Researcher: What stands out on this target is an arginine exposed on a helix, with greasy residues around it. The protein is an HTH-type transcriptional regulator, SinR, from an unclassified Variovorax, and the starting binder is a nanobody.

Target sequence: MPATRHPTSASFTLAANLRTFRTRAGLSQEELADRAGVHRTYVSQVERQVVNPTLASVSKLADALGLPLARLLDGTTAPDSAPHRLRSGPRGWIA

Starting nanobody: QVQLQESGGGLVQPGGSLRLSCAASGSTSSLAIMGWYRQPPGKQREWVATIFARPADEYADSVKGRFAISRDNAKNTVYLQMNDLKPEDTAVYYCNAAVGSVQSWGQGTQVTVSS

Researcher: Which arginine is it, and how does the starting design meet it?

Modeller: It is R24 of the target; numbering runs sequentially along each chain. The structures, and the verdicts on binding drawn from them, are all computed; no binding has been measured, so whether any design really binds is unknown. In the starting model, E58 of the binder's CDR2 forms a salt bridge with target R24 and R71. F52, also in CDR2, lies against F21, R24, A25 and L67, while I33 in CDR1 covers A25 and L65. T50 packs on L67 and its side chain H-bonds to the backbone of G66. Framework W47 rests on L67 and P68. R54 H-bonds to the backbones of T23 and R24, and A56 sits on R24. In CDR3, A98's backbone H-bonds to R35, and Q103's side chain reaches the backbone of D63.

Researcher: Start in CDR3, then. What does G100K do?

Modeller: It makes the design more likely to bind, by the model, and becomes the working design. G100 only grazes target R35; K100 lightly touches both D34 and R35. A plausible reason is that a positive side chain suits the negative D34, though R35 beside it is positive too. The whole binder also shifts, bringing its K64 close to the like-charged R71, so the gain can't be pinned to one contact.

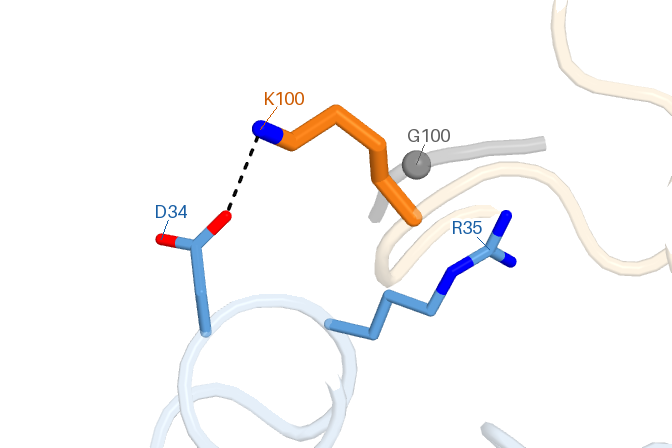
G100K beside target residues D34 and R35, with the old side chain in gray, the new one in orange and the target's residues in blue. In every panel, a dashed line is a polar contact in that particular model; the discussion ignores those that don't recur across predictions.

Researcher: Next, a pair: P55I in CDR2 with S101P in CDR3.

Modeller: Predicted affinity falls, so the working design keeps P55 and S101. Neither new side chain changes its own contacts much: I55 still brushes R24, and P101 still brushes R35. What disappears is nearby, where R54 loses its backbone H-bond and its packing on R24. Swapping a proline in or out can alter a loop's shape, which may be the cause, but the pair doesn't show which mutation matters.

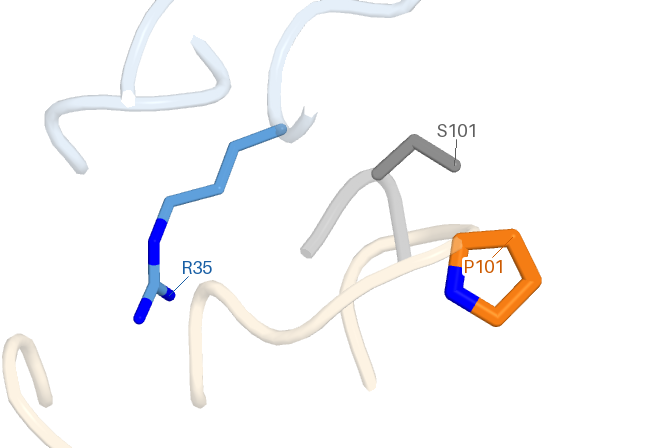
S101P, with target residue R35.

Researcher: And I33L, in CDR1? The two side chains are the same size and equally greasy.

Modeller: It is expected to hurt badly, and I33 stays. In the working design I33 packs on target A25 and L65. With L33 the model no longer settles on a reliable placement, so there are no new contacts worth reading. Leucine branches one carbon further out than isoleucine, and the likely inference is that this spot is sensitive to shape as well as greasiness.

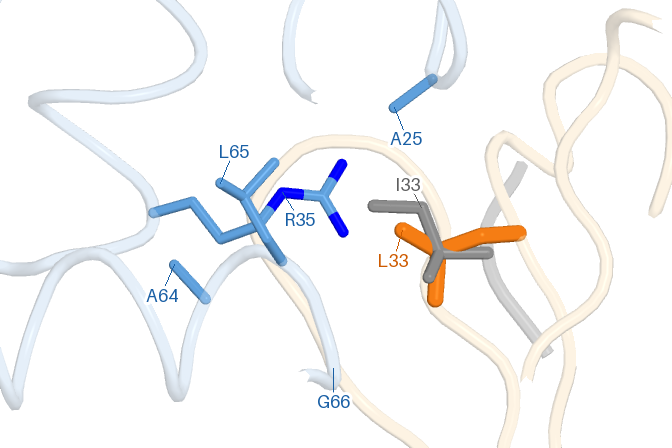
I33L, with target residues A25, R35, A64, L65 and G66.

Researcher: R54 in CDR2 sits near the target's R24. What if its charge is reversed, with R54D?

Modeller: Predicted affinity hardly moves, and the working design stays as it is. R54 H-bonds to the backbones of T23 and R24 and packs on R24; D54 holds no lasting contact at all. I33 also loses its packing on A25. In partial exchange, the backbones of L31 and D57 gain H-bonds to R35 and R24. Those gains may offset the losses, which would suggest that R54's contacts are replaceable.

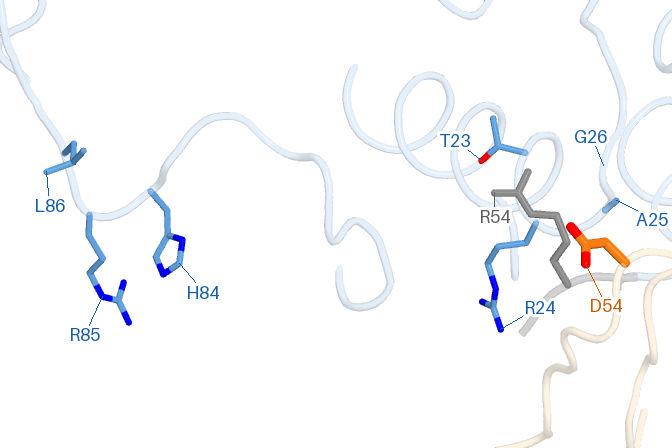
R54D, with target residues T23, R24, A25, G26, H84, R85 and L86.

Researcher: Now four at once: A32N in CDR1, A53S and R54K in CDR2, and V102A in CDR3.

Modeller: Together they are more likely to bind, by the model, and all four are carried forward. A32 merely skims A25 and R35, whereas N32's side chain H-bonds to R35 and to the backbone of A25. S53 likewise turns a light touch into H-bonds with the backbones of R24 and A25. K54 keeps the backbone H-bond and the packing on R24 but gives up R54's link to T23. Position 102 has no lasting contact before or after. The new polar side chains probably help by pairing with polar groups on the target, but no single mutation can take the credit.

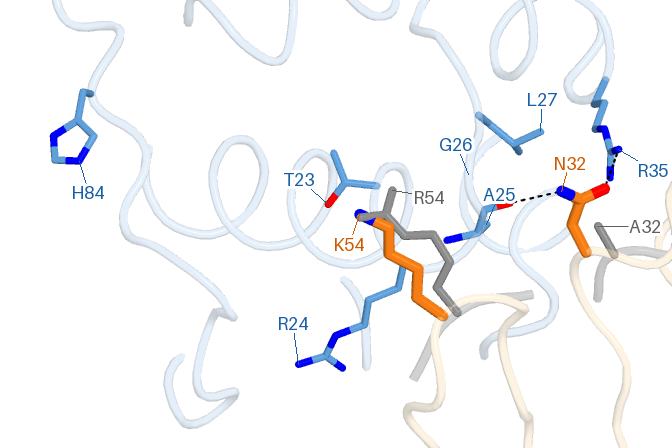
R54K and A32N, with target residues T23, R24, A25, G26, L27, R35 and H84.

Researcher: Back to position 33, with something bigger: I33Y.

Modeller: Predicted affinity falls sharply, and I33 remains in the working design. Y33 does find partners: it packs on A64, L65 and G66 and H-bonds to the backbone of G66. But it gives up A25, and A98's backbone loses its H-bond to R35, while K100's backbone gains one there. Tyrosine is much bulkier than isoleucine, so it probably doesn't fit the same space; the extra H-bond doesn't rescue it.

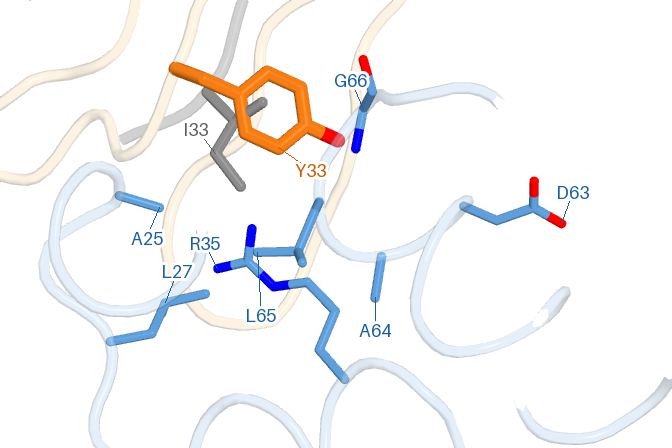
I33Y, with target residues A25, L27, R35, D63, A64, L65 and G66.

Researcher: T50N in CDR2 looks gentle, one small polar residue for another.

Modeller: The model expects it to hurt a great deal, so T50 stays. Yet N50 keeps both of T50's contacts, the H-bond to the backbone of G66 and the packing on L67. Around it, Y37 gains an H-bond to that same backbone and E58 no longer packs on L67. Asparagine is larger and lacks threonine's methyl group, which may suit a spot beside a leucine less well, but the contacts alone don't account for so large a drop.

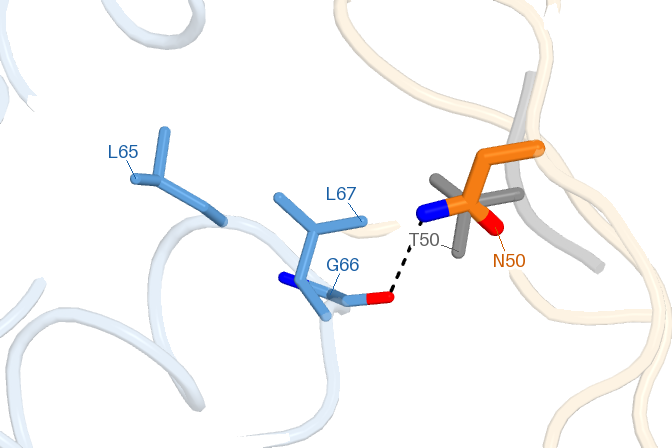
T50N, with target residues L65, G66 and L67.

Researcher: What about I33Y together with K54D?

Modeller: The pair is much less likely to bind, by the model, and the working design is unchanged. Neither Y33 nor D54 can be placed with confidence, so their contacts say nothing. I33Y alone already brings a steep fall, so this result adds little about D54.

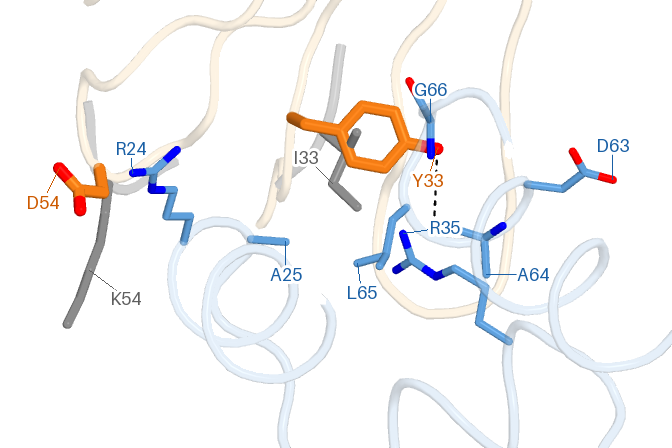
I33Y and K54D, with target residues R24, A25, R35, D63, A64, L65 and G66.

Researcher: Then take the charge off position 54 altogether, with K54L.

Modeller: No real change is predicted, and K54 is kept. L54 holds the same backbone H-bond and the same packing on R24, so a positive charge doesn't seem essential here. E58 loses its packing on L67 and Y37 gains an H-bond to the backbone of G66. That same exchange accompanies T50N, so it is unlikely to explain T50N's large drop by itself.

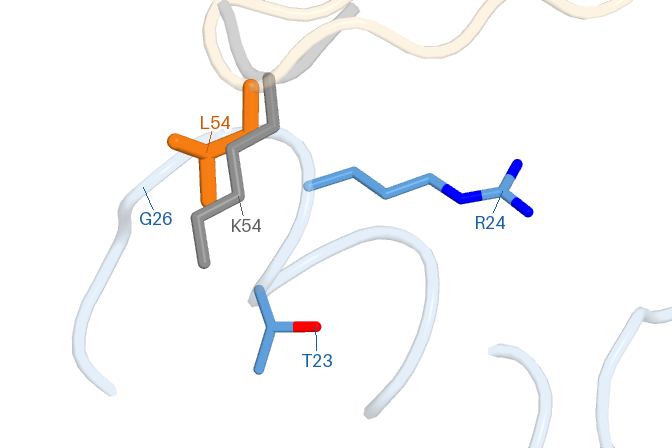
K54L, with target residues T23, R24 and G26.

Researcher: F52Y, in CDR2, adds a single hydroxyl.

Modeller: Predicted affinity drops steeply, and F52 stays. F52 packs on F21, R24, A25 and L67; with Y52, the model finds no dependable arrangement to compare. The likely inference is that a polar hydroxyl is unwelcome among mostly greasy neighbours.

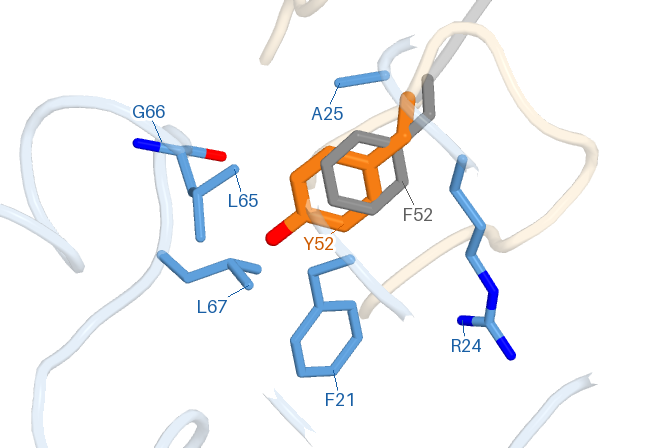
F52Y laid onto the earlier design's pose, with target residues F21, R24, A25, L65, G66 and L67.

Researcher: Would a flexible greasy chain do at position 33? Try I33M.

Modeller: It is expected to hurt badly too, and the working design keeps I33. M33 still packs on L65 and picks up G66, but it lets go of A25. A98's backbone H-bond to R35 and E58's packing on L67 also go, while N32 gains packing on R35 and K54 on G26. Methionine is unbranched and more flexible, so it probably fills the space less snugly than isoleucine.

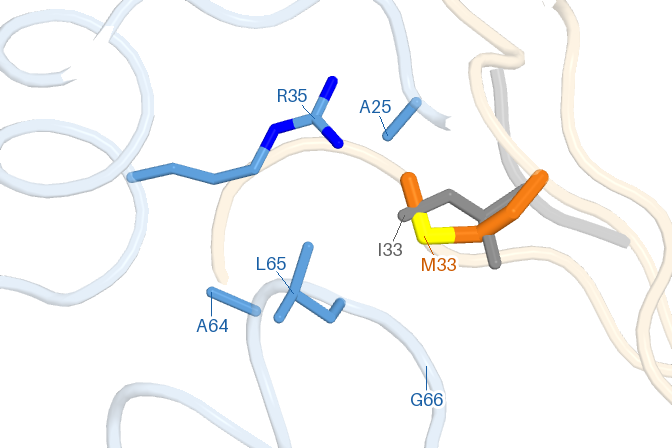
I33M, with the old binder laid onto the new pose and target residues A25, R35, A64, L65 and G66.

Researcher: Another pair: S53K in CDR2 and Q103S in CDR3.

Modeller: Predicted affinity rises, and both join the working design. On paper the two positions lose contacts: K53 only skims R24 and A25, where S53 H-bonds to their backbones, and S103 drops Q103's H-bond to the backbone of D63. Elsewhere, S30's backbone gains an H-bond to R35 and N32 packs on L27. Those may help, but the contacts don't clearly explain the gain or say which mutation brings it.

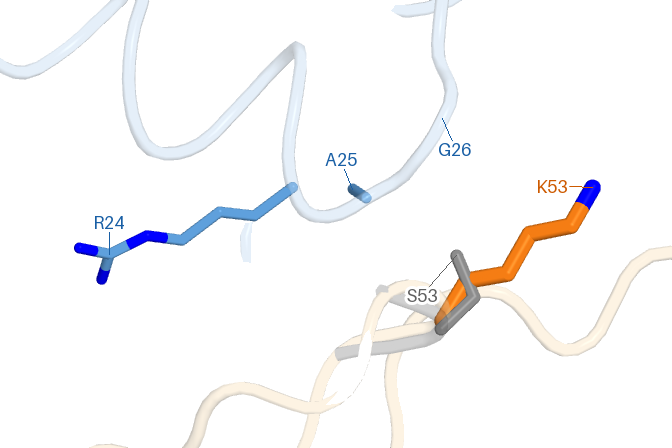
S53K, with target residues R24, A25 and G26.

Researcher: N32Q and I33M, side by side in CDR1?

Modeller: Much less likely to bind, by the model, so N32 and I33 both stay. Q32 keeps its packing on L27 but loses N32's H-bonds to R35 and to the backbone of A25. M33 this time still packs on A25 and L65, so keeping those contacts isn't enough. Glutamine's longer chain may place its polar end badly, but I33M is harmful on its own, so N32Q's share is unknown.

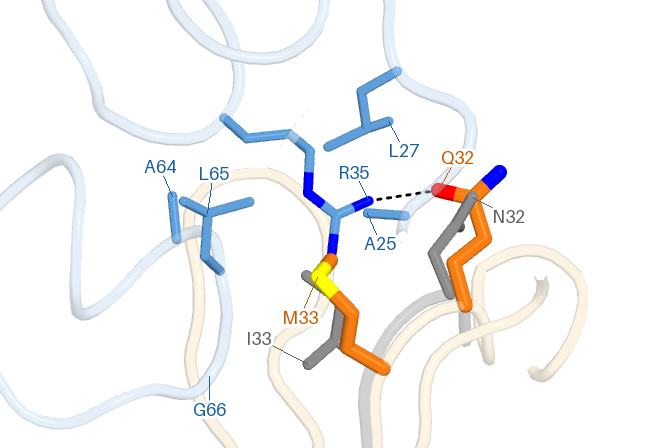
I33M and N32Q, with the old binder laid onto the new pose and target residues A25, L27, R35, A64, L65 and G66.

Researcher: A broader change: I33L with A98R, V99S and S101R in CDR3.

Modeller: Predicted affinity falls, and none of the four is kept. L33 holds L65 but not A25. R98 packs on G66 and H-bonds to the backbone of D63, yet sits near the like-charged R35, a plausible cost. The binder shifts: K100 forms a salt bridge with E31, while N32's H-bond to R35 and T50's to the backbone of G66 vanish. The blame can't be divided among the four.

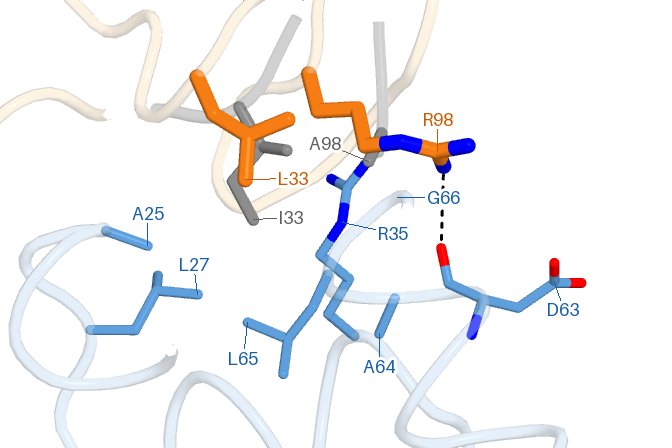
A98R and I33L, with target residues A25, L27, R35, D63, A64, L65 and G66.

Researcher: A56G, in CDR2, takes away a methyl group.

Modeller: That one is expected to help, and G56 enters the working design. A56 packs on R24; G56 instead offers its backbone, which H-bonds to R24. With no side chain in the way, the backbone can probably come closer to the arginine.

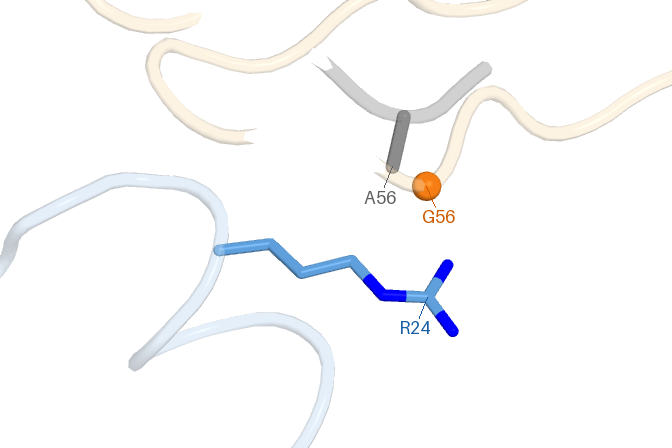
A56G, with target residue R24.

Researcher: And K54D alone, on this version?

Modeller: Predicted affinity falls heavily, and K54 stays. D54 keeps the backbone H-bond and the packing on R24, but G56 loses its H-bond to R24, while N32 packs on A25. Losing G56's bond may contribute. Still, R54D is neutral in an earlier version, so aspartate's effect depends on its surroundings, and the contacts don't fully explain it.

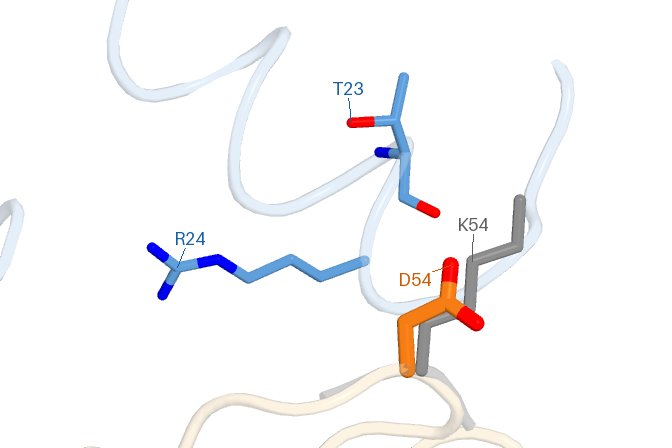
K54D, with target residues T23 and R24.

Researcher: So which design comes out on top?

Modeller: The working design with G100K, A32N, R54K, V102A, S53K, Q103S and A56G. By the model it is far more likely to bind than the starting nanobody.

Best design: QVQLQESGGGLVQPGGSLRLSCAASGSTSSLNIMGWYRQPPGKQREWVATIFKKPGDEYADSVKGRFAISRDNAKNTVYLQMNDLKPEDTAVYYCNAAVKSASSWGQGTQVTVSS

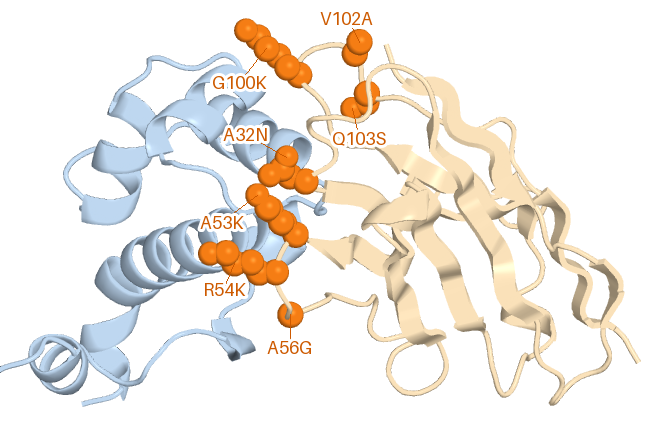
The whole complex, with the target in pale blue, the binder in pale orange and the side chains that differ from the start as orange spheres.

Researcher: What does this target want from a binder?

Modeller: The predictions favor a greasy core with polar and charged contacts around it. Position 33 wants isoleucine against A25 and L65; leucine, methionine and tyrosine all do worse, alone or in company. Position 52 wants phenylalanine against F21, A25 and L67, without tyrosine's hydroxyl. Position 50 favors threonine over asparagine, beside L67 and the backbone of G66.

Around R24, E58 supplies the negative charge, bridging to R71 as well, and glycine at 56 lets the backbone H-bond. E58 and W47, which packs on L67, P68 and R71, are never varied, so their value is inferred from contacts alone. Position 54 accepts lysine or leucine, while aspartate there is a risk.

At the other edge, lysine at 100 is favored, and in the best model it forms a salt bridge with D34. N32 H-bonds to R35 and the backbone of A25, and looks useful, though it is never tested alone. The same doubt covers K53 and S103, which arrive together. Extra positive charge near R35 is best treated with caution, since A98R is only seen among other mutations. The wider lesson is that keeping a contact, or adding an H-bond, doesn't guarantee a better prediction: fit in the greasy core seems to matter more.